# Reshaping a nanobody against an NlpC/P60 protein

The target is an NlpC/P60 domain-containing protein from Spirosomataceae.

Target sequence: MYGQKAYSPRVFVKECKKYIGTPYKFGGNDQRGIDCSGVICNAFSTFDIKIPRVSHQQAETFRTLKKLEKARKGDLVYFKTSGSRINHTGVIVKKKGKRKILFLHASTSGGVRIDDLASDYWKNKFVKVTRPIEYHRSK

Starting nanobody, numbered sequentially rather than by an antibody scheme: QVQLVESGGGLVQAGDSLRLSCAASGRTSSLILVGWFRQAPGKERERVASIIPADDDPDYADSVKGRFTISRDNAKRTLYLQMNTLKPEDTAVYYCAAPDKYQKNYWGQGTQVTVSS

Structure prediction before any mutation:
């Protein structure tokens, strides 16, 4: 009830897209510098939905999809770019067929941008995809 | 491996229009996802507009909304920026960008837009 806003994957993605081109900054929270999990937190705040600030905790917040090909716009994707723990988060912004999935994230060297999950670099670091509708229903 | 070339800049008067093009060349197995950015002297580079391939919902910086229109020609792998009602504060070098295979971006050399009052 409280915090029950009309969640929309389309609006959530639109809020994330406002950060495209923002430089990467670890722990950053604004247009001057932001990190991957910060983009996600800021976009959810427009719905008064609070989630953990760090990527590996975000990865445990919503329902995990069994198959990547079932993913949709607005689903969250998680990666291990270094080390043994999920340390990177993005949001699916477009799906073209079963194999071309575009996601928005804050690249450490390129800033907030859109990449293809099928690329060798991102495919090899991909861990899982989650769907943020379970948060609404558990309240 | 990917090269980006901006064109269409020039010197114009306030109120004029310009159309910028960003052509991508080279081998790529993925869509070229580019946005338009600009950098005025003494300022940091800022986002002007972005568009996702096959997306009918582009995103604009507030300073250009209603005046600039981004569009994409999928067949030519070219991104366009139609700039209407130009103002002196639009004076900048305009760049397009696309992700590389890793975590960096390809950037073009830029095209100068100068708007005199």

All structures and binding outcomes here are computational estimates, and none has been measured.

## 1. S30N

The swap S30N in the binder's CDR1 is predicted to bind better than the starting design. Serine only grazes target K100, asparagine finds no lasting partner, and binder D57 loses a backbone hydrogen bond to target K17. The contacts do not explain the gain. This variant becomes the reference, the best design so far, on which the next trial builds.

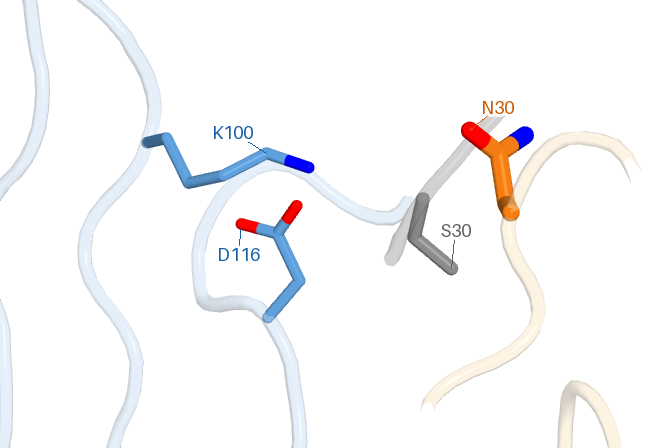
S30N near target K100 and D116, with the old side chain gray, the new one orange and target residues blue. These views use one predicted model apiece and draw its polar contacts as dashes; the text follows the consensus of the predictions, so the two can differ.

## 2. P99F, Q103D and N105D

Together, the CDR3 swaps P99F, Q103D and N105D underperform severely in silico. In the reference, binder P99 rests against target R113, Q103 hydrogen-bonds to target S107, T108, G110, R113 and Y121, and N105 bonds to target R113 and the G110 backbone. The variant cannot be placed reliably, and no single swap can be blamed. All are set aside.

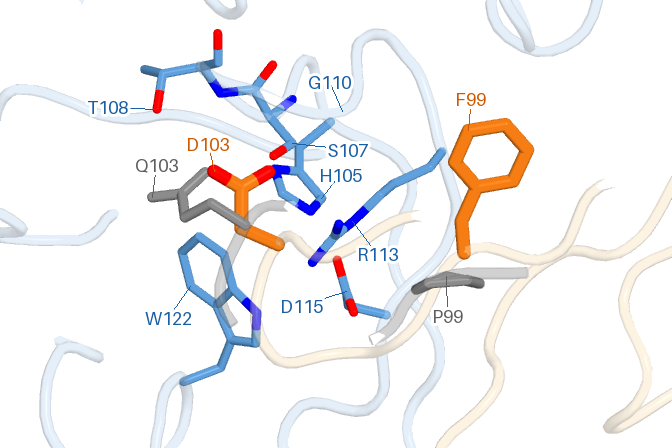
Q103D and P99F, overlaid on the reference pose, with target S107, T108, R113 and W122.

## 3. S50N

S50N, in CDR2, is far inferior by the score and is dropped. Serine lightly touches target I20, whereas the asparagine variant has no dependable pose. A larger polar group may fit poorly beside this hydrophobic residue.

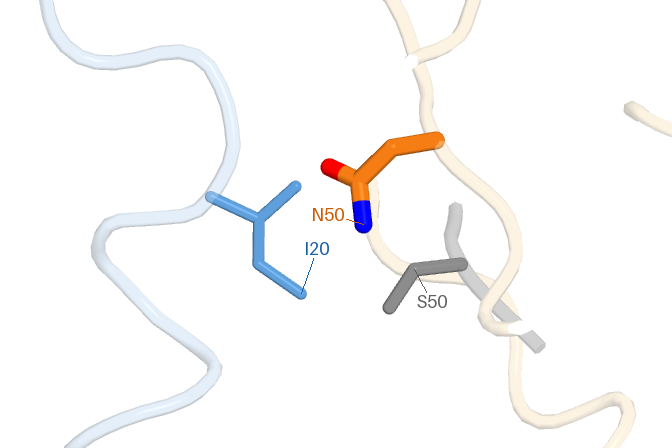
S50N beside target I20.

## 4. I52F

The CDR2 swap I52F is predicted to bind far worse. Isoleucine nestles against target K17, V93 and I114; with phenylalanine, the binding geometry becomes uncertain. A rigid aromatic ring is probably too bulky here, and the reference keeps I52.

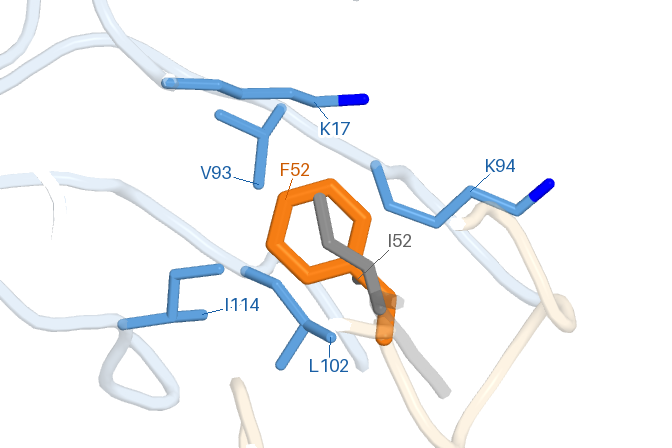
I52F, overlaid on the reference pose, among target K17, V93, K94, L102 and I114.

## 5. Q103P

Q103P in CDR3 is computed to be strongly unfavorable. Glutamine's hydrogen-bond network and its packing against target Y121 and W122 give way to glancing contact with target S109 and R113. A backbone bond to R113 passes from binder Y102 to D100, Y102 gains contact with target W122, and binder N105 stops packing against target G110. Proline has neither a polar side chain nor a backbone NH, which plausibly accounts for the loss. Q103 stays.

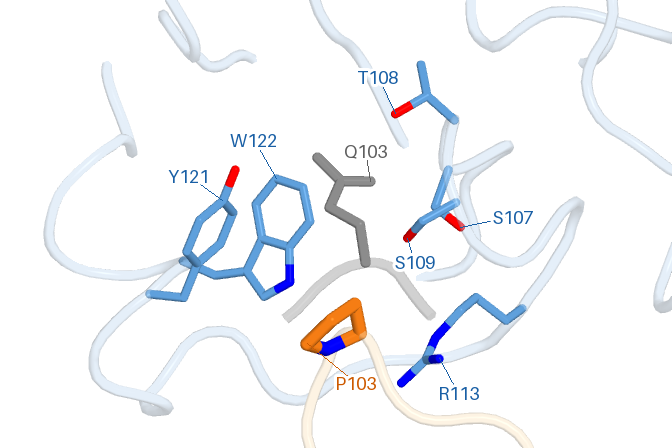
Q103P with target S107, T108, S109, R113, Y121 and W122.

## 6. Q103T

At the same position, Q103T underperforms the reference by a wide margin and is discarded. No trustworthy pose emerges. Threonine is polar but short and branched, so it may fail to reach glutamine's partners, such as target S107 and Y121.

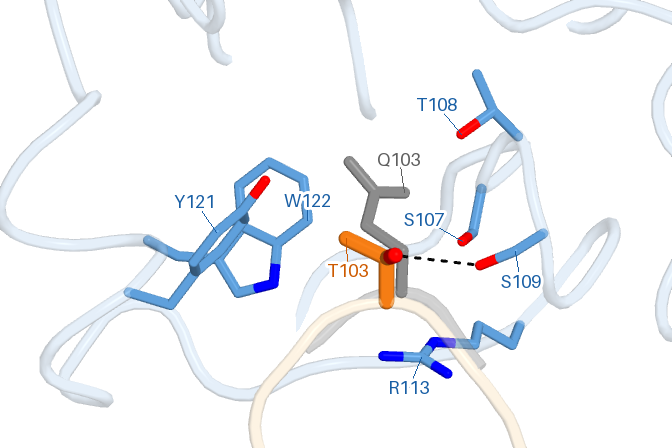
Q103T with target S107, T108, S109, R113, Y121 and W122.

## 7. N105V

With N105V in CDR3, predicted binding is much worse. Asparagine links the target's G110 backbone and R113 through hydrogen bonds that a valine side chain cannot form. Their loss is a likely cause, although the variant's placement is unresolved. N105 is retained.

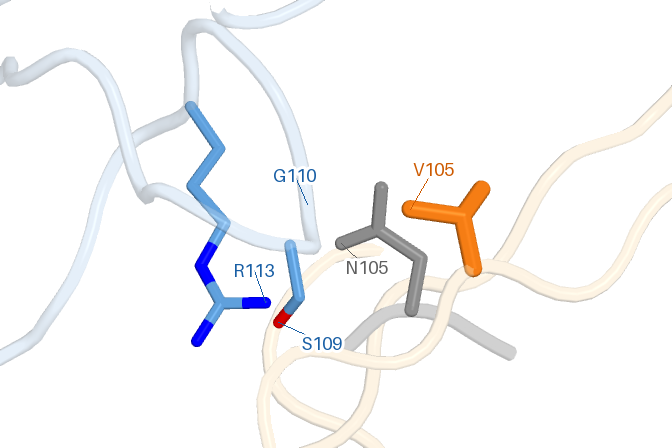
N105V near target S109, G110 and R113.

## 8. P99F

On its own, the CDR3 swap P99F is far superior by the score and joins the reference. Like proline, phenylalanine lies against target R113, but the nanobody shifts. Binder L33 now meets target I20 and I114, and framework E44 reaches target Q31. Binder F37 leaves target G21, while I52 leaves target V93 and I114.

An aromatic face suits arginine's flat, charged group, so the gain may come from that pairing, the new pose or both. In hindsight, the aspartates are the likelier cause of the loss in trial 2.

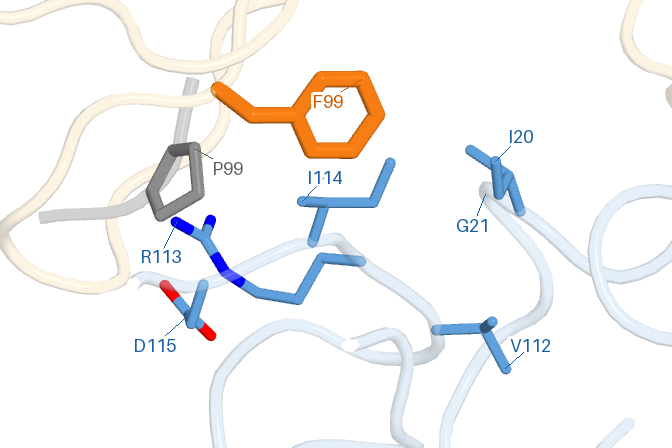
P99F with target I20, G21, R113 and I114.

## 9. Q103E

Q103E in CDR3 is about level with the reference by the score and is not adopted. In the shifted pose, glutamine hydrogen-bonds to target S107 and D115. Glutamate bonds to target S107 and S109 and still leans on R113, but brings its negative charge near D115. The new bond and the repulsion may roughly cancel.

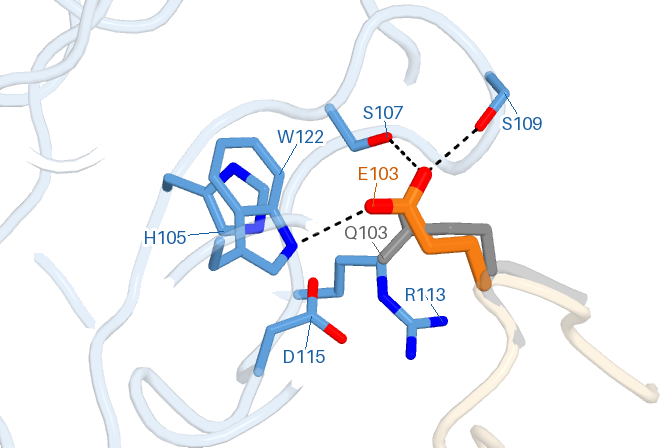
Q103E among target S107, S109, R113, D115 and W122.

## 10. F99T

F99T, also in CDR3, is computed to be highly unfavorable. The ring that lies against target R113 is gone, and the complex has no well-defined arrangement. Small, polar threonine presumably offers too little packing surface. F99 remains.

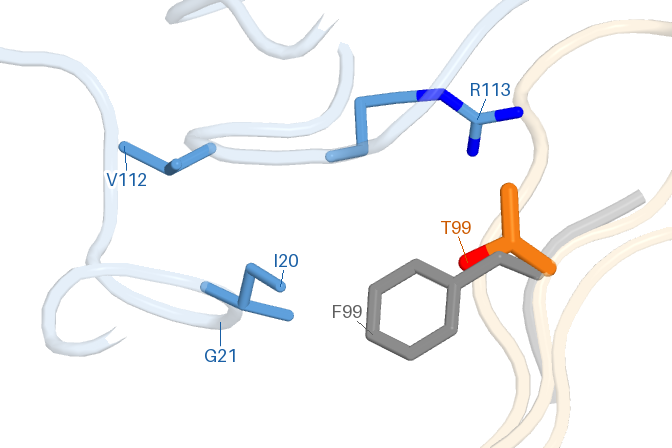
F99T, overlaid on the reference pose, with target I20, G21, V112 and R113.

## 11. D59T

The CDR2 swap D59T is predicted to bind worse. Aspartate forms a salt bridge with target K17, which neutral threonine merely brushes. Binder R47 gains a hydrogen bond to the K17 backbone, apparently too little to replace the charge pair. The reference keeps D59.

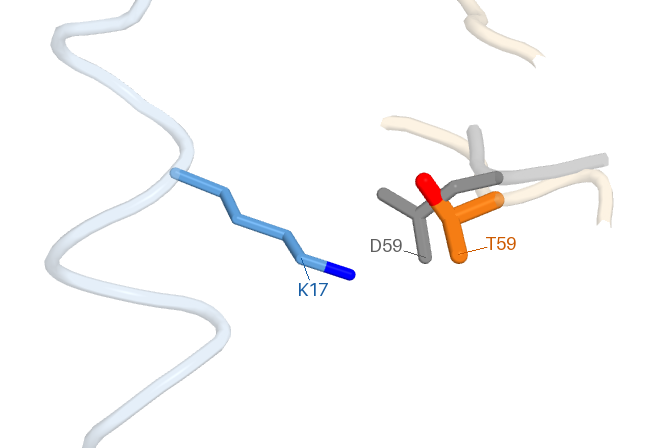
D59T beside target K17.

## 12. L33F, D55E and F99R

Combining L33F in CDR1, D55E in CDR2 and F99R in CDR3 gives a design far inferior by the score. In the reference, L33 contacts target I20 and I114, D55 forms salt bridges with target K94 and K96, and F99 meets target R113. Setting arginine against arginine could be repulsive, but without a credible pose or separate swaps the cause stays open. None is kept.

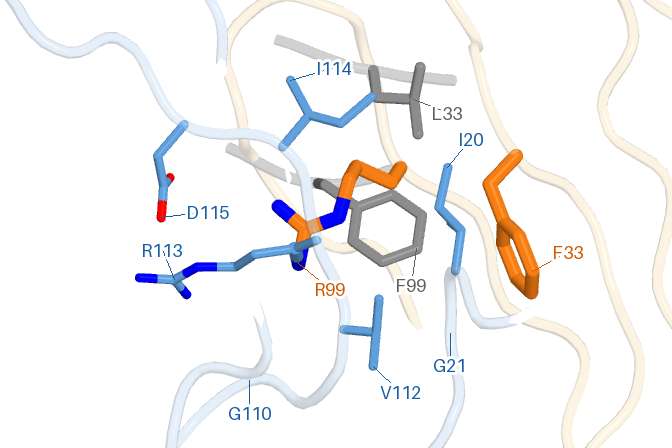
F99R and L33F with target I20, G21, R113 and I114.

## 13. I32G, L33M and D55L

I32G and L33M in CDR1, with D55L in CDR2, underperform in silico and are set aside. Glycine gives up isoleucine's packing against target D115 and D116, and methionine only skims target I20 and I114. Binder L55 lies along target K94, K96 and K100 without salt bridges, while binder F37 regains target G21. Lost packing, lost charge pairing or both could be responsible.

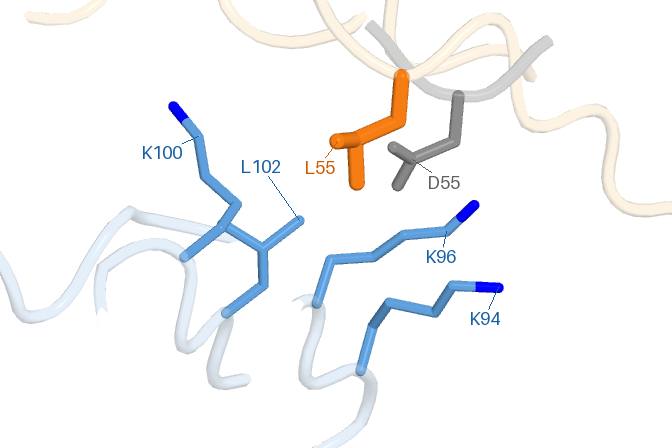
D55L with target K94, K96, K100 and L102.

## 14. Q103Y

For Q103Y in CDR3, computed binding is far worse, so glutamine stays. The variant yields no convincing pose. Tyrosine may be too large and rigid for the spot where glutamine bonds to target S107 and D115.

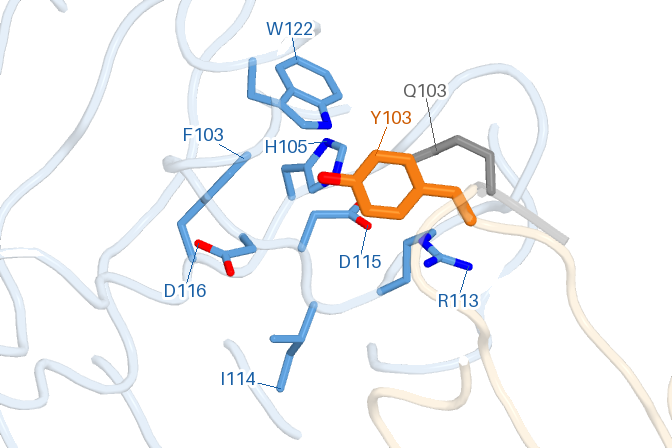
Q103Y, overlaid on the reference pose, near target H105, R113, D115 and W122.

## 15. D55Y

D55Y in CDR2 leaves predicted binding essentially unchanged and is not carried forward. Tyrosine forfeits the salt bridges to target K94 and K96 but lies against both lysines and target L102. Binder F99 also gains contact with target G21. Broader packing may compensate for the missing charge.

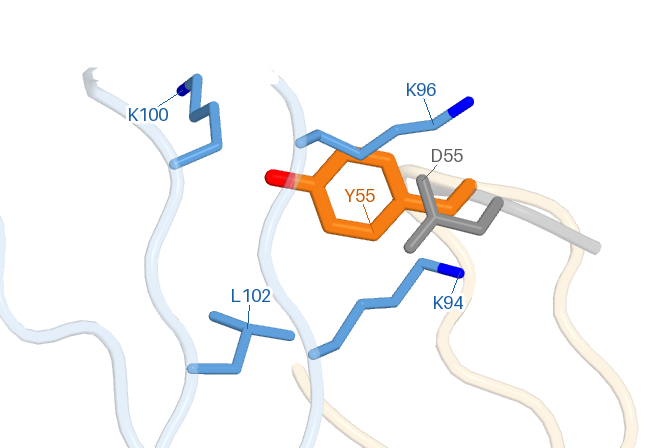
D55Y with target K94, K96, K100 and L102.

## 16. D55T

At the same site, D55T is computed to be very unfavorable, and D55 is retained. The variant's position on the target is uncertain. Threonine probably offers target K94 and K96 too little, having neither aspartate's charge nor tyrosine's broad surface.

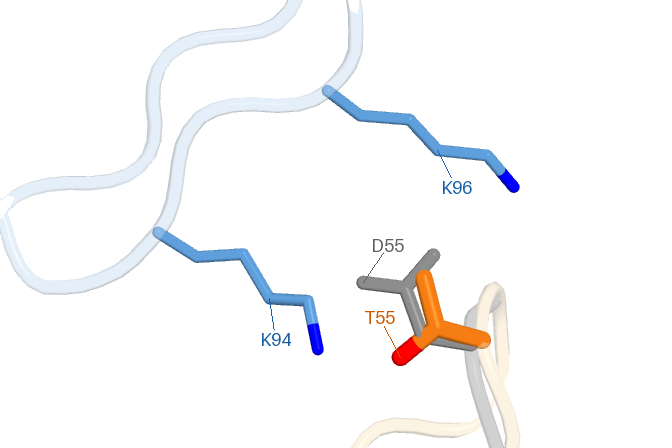
D55T, overlaid on the reference pose, beside target K94 and K96.

## 17. I52L, P53V and Q103E

I52L and P53V in CDR2, with Q103E in CDR3, outperform the reference in silico and are all adopted. Where I52 contacts target L102, leucine also reaches target K94 and I114. Binder position 53 has no persistent contact before or after. E103 hydrogen-bonds to target S107, S109 and W122, though it sits near the like charge of D115. Binder I32 loses target D115 and D116, and L33 loses target I114.

Since Q103E alone makes little difference, leucine's wider packing is a plausible contributor, but the gain can be assigned only to the combination.

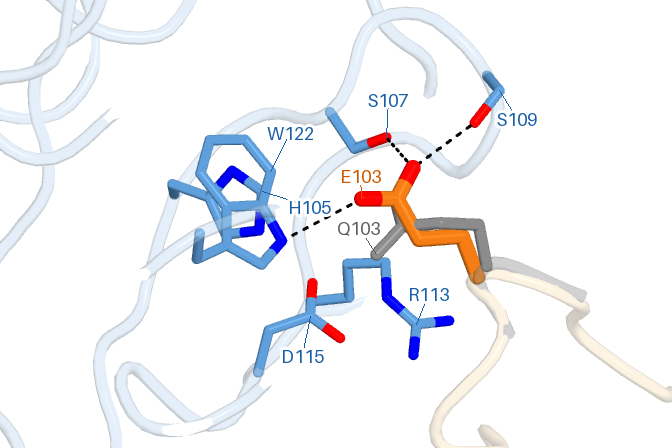
Q103E with target H105, S107, S109, R113, D115 and W122.

## The final design

The best design overall carries S30N, I52L, P53V, P99F and Q103E. It is predicted to bind far better than the start, with a confidently modelled interface.

Final sequence: QVQLVESGGGLVQAGDSLRLSCAASGRTSNLILVGWFRQAPGKERERVASILVADDDPDYADSVKGRFTISRDNAKRTLYLQMNTLKPEDTAVYYCAAFDKYEKNYWGQGTQVTVSS

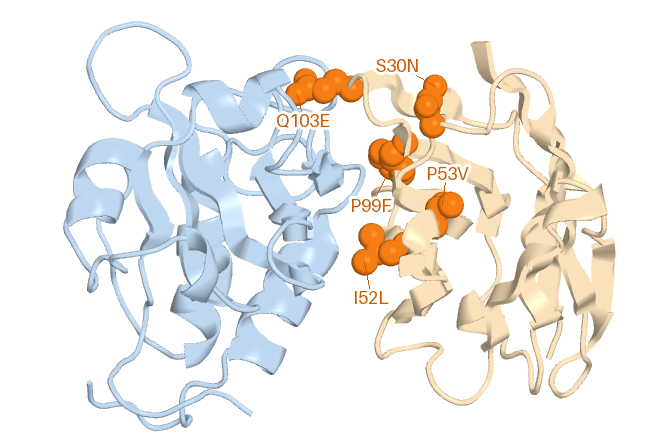
The final complex, with the target pale blue, the binder pale orange and side chains that differ from the start as orange spheres.

## What this target wants from a binder

The predictions favor a CDR3 gathered around target R113: an aromatic ring at binder position 99, glutamine or glutamate at 103 to reach target S107, and asparagine at 105 to bond with target G110 and R113.

They also favor hydrophobic cover for target I20, L102 and I114, supplied by binder I32, L33, F37 and L52. Acidic binder residues meet the target's lysines: D59 pairs with K17, D55 with K96, D57 with K94 and D62 with K14, although the last two pairs are untested by swaps. At 55, tyrosine's packing appears able to stand in for charge.

The swaps to avoid, by these predictions, are phenylalanine at binder position 52, asparagine at 50, valine at 105, proline or tyrosine at 103, and threonine at 55, 59, 99 or 103.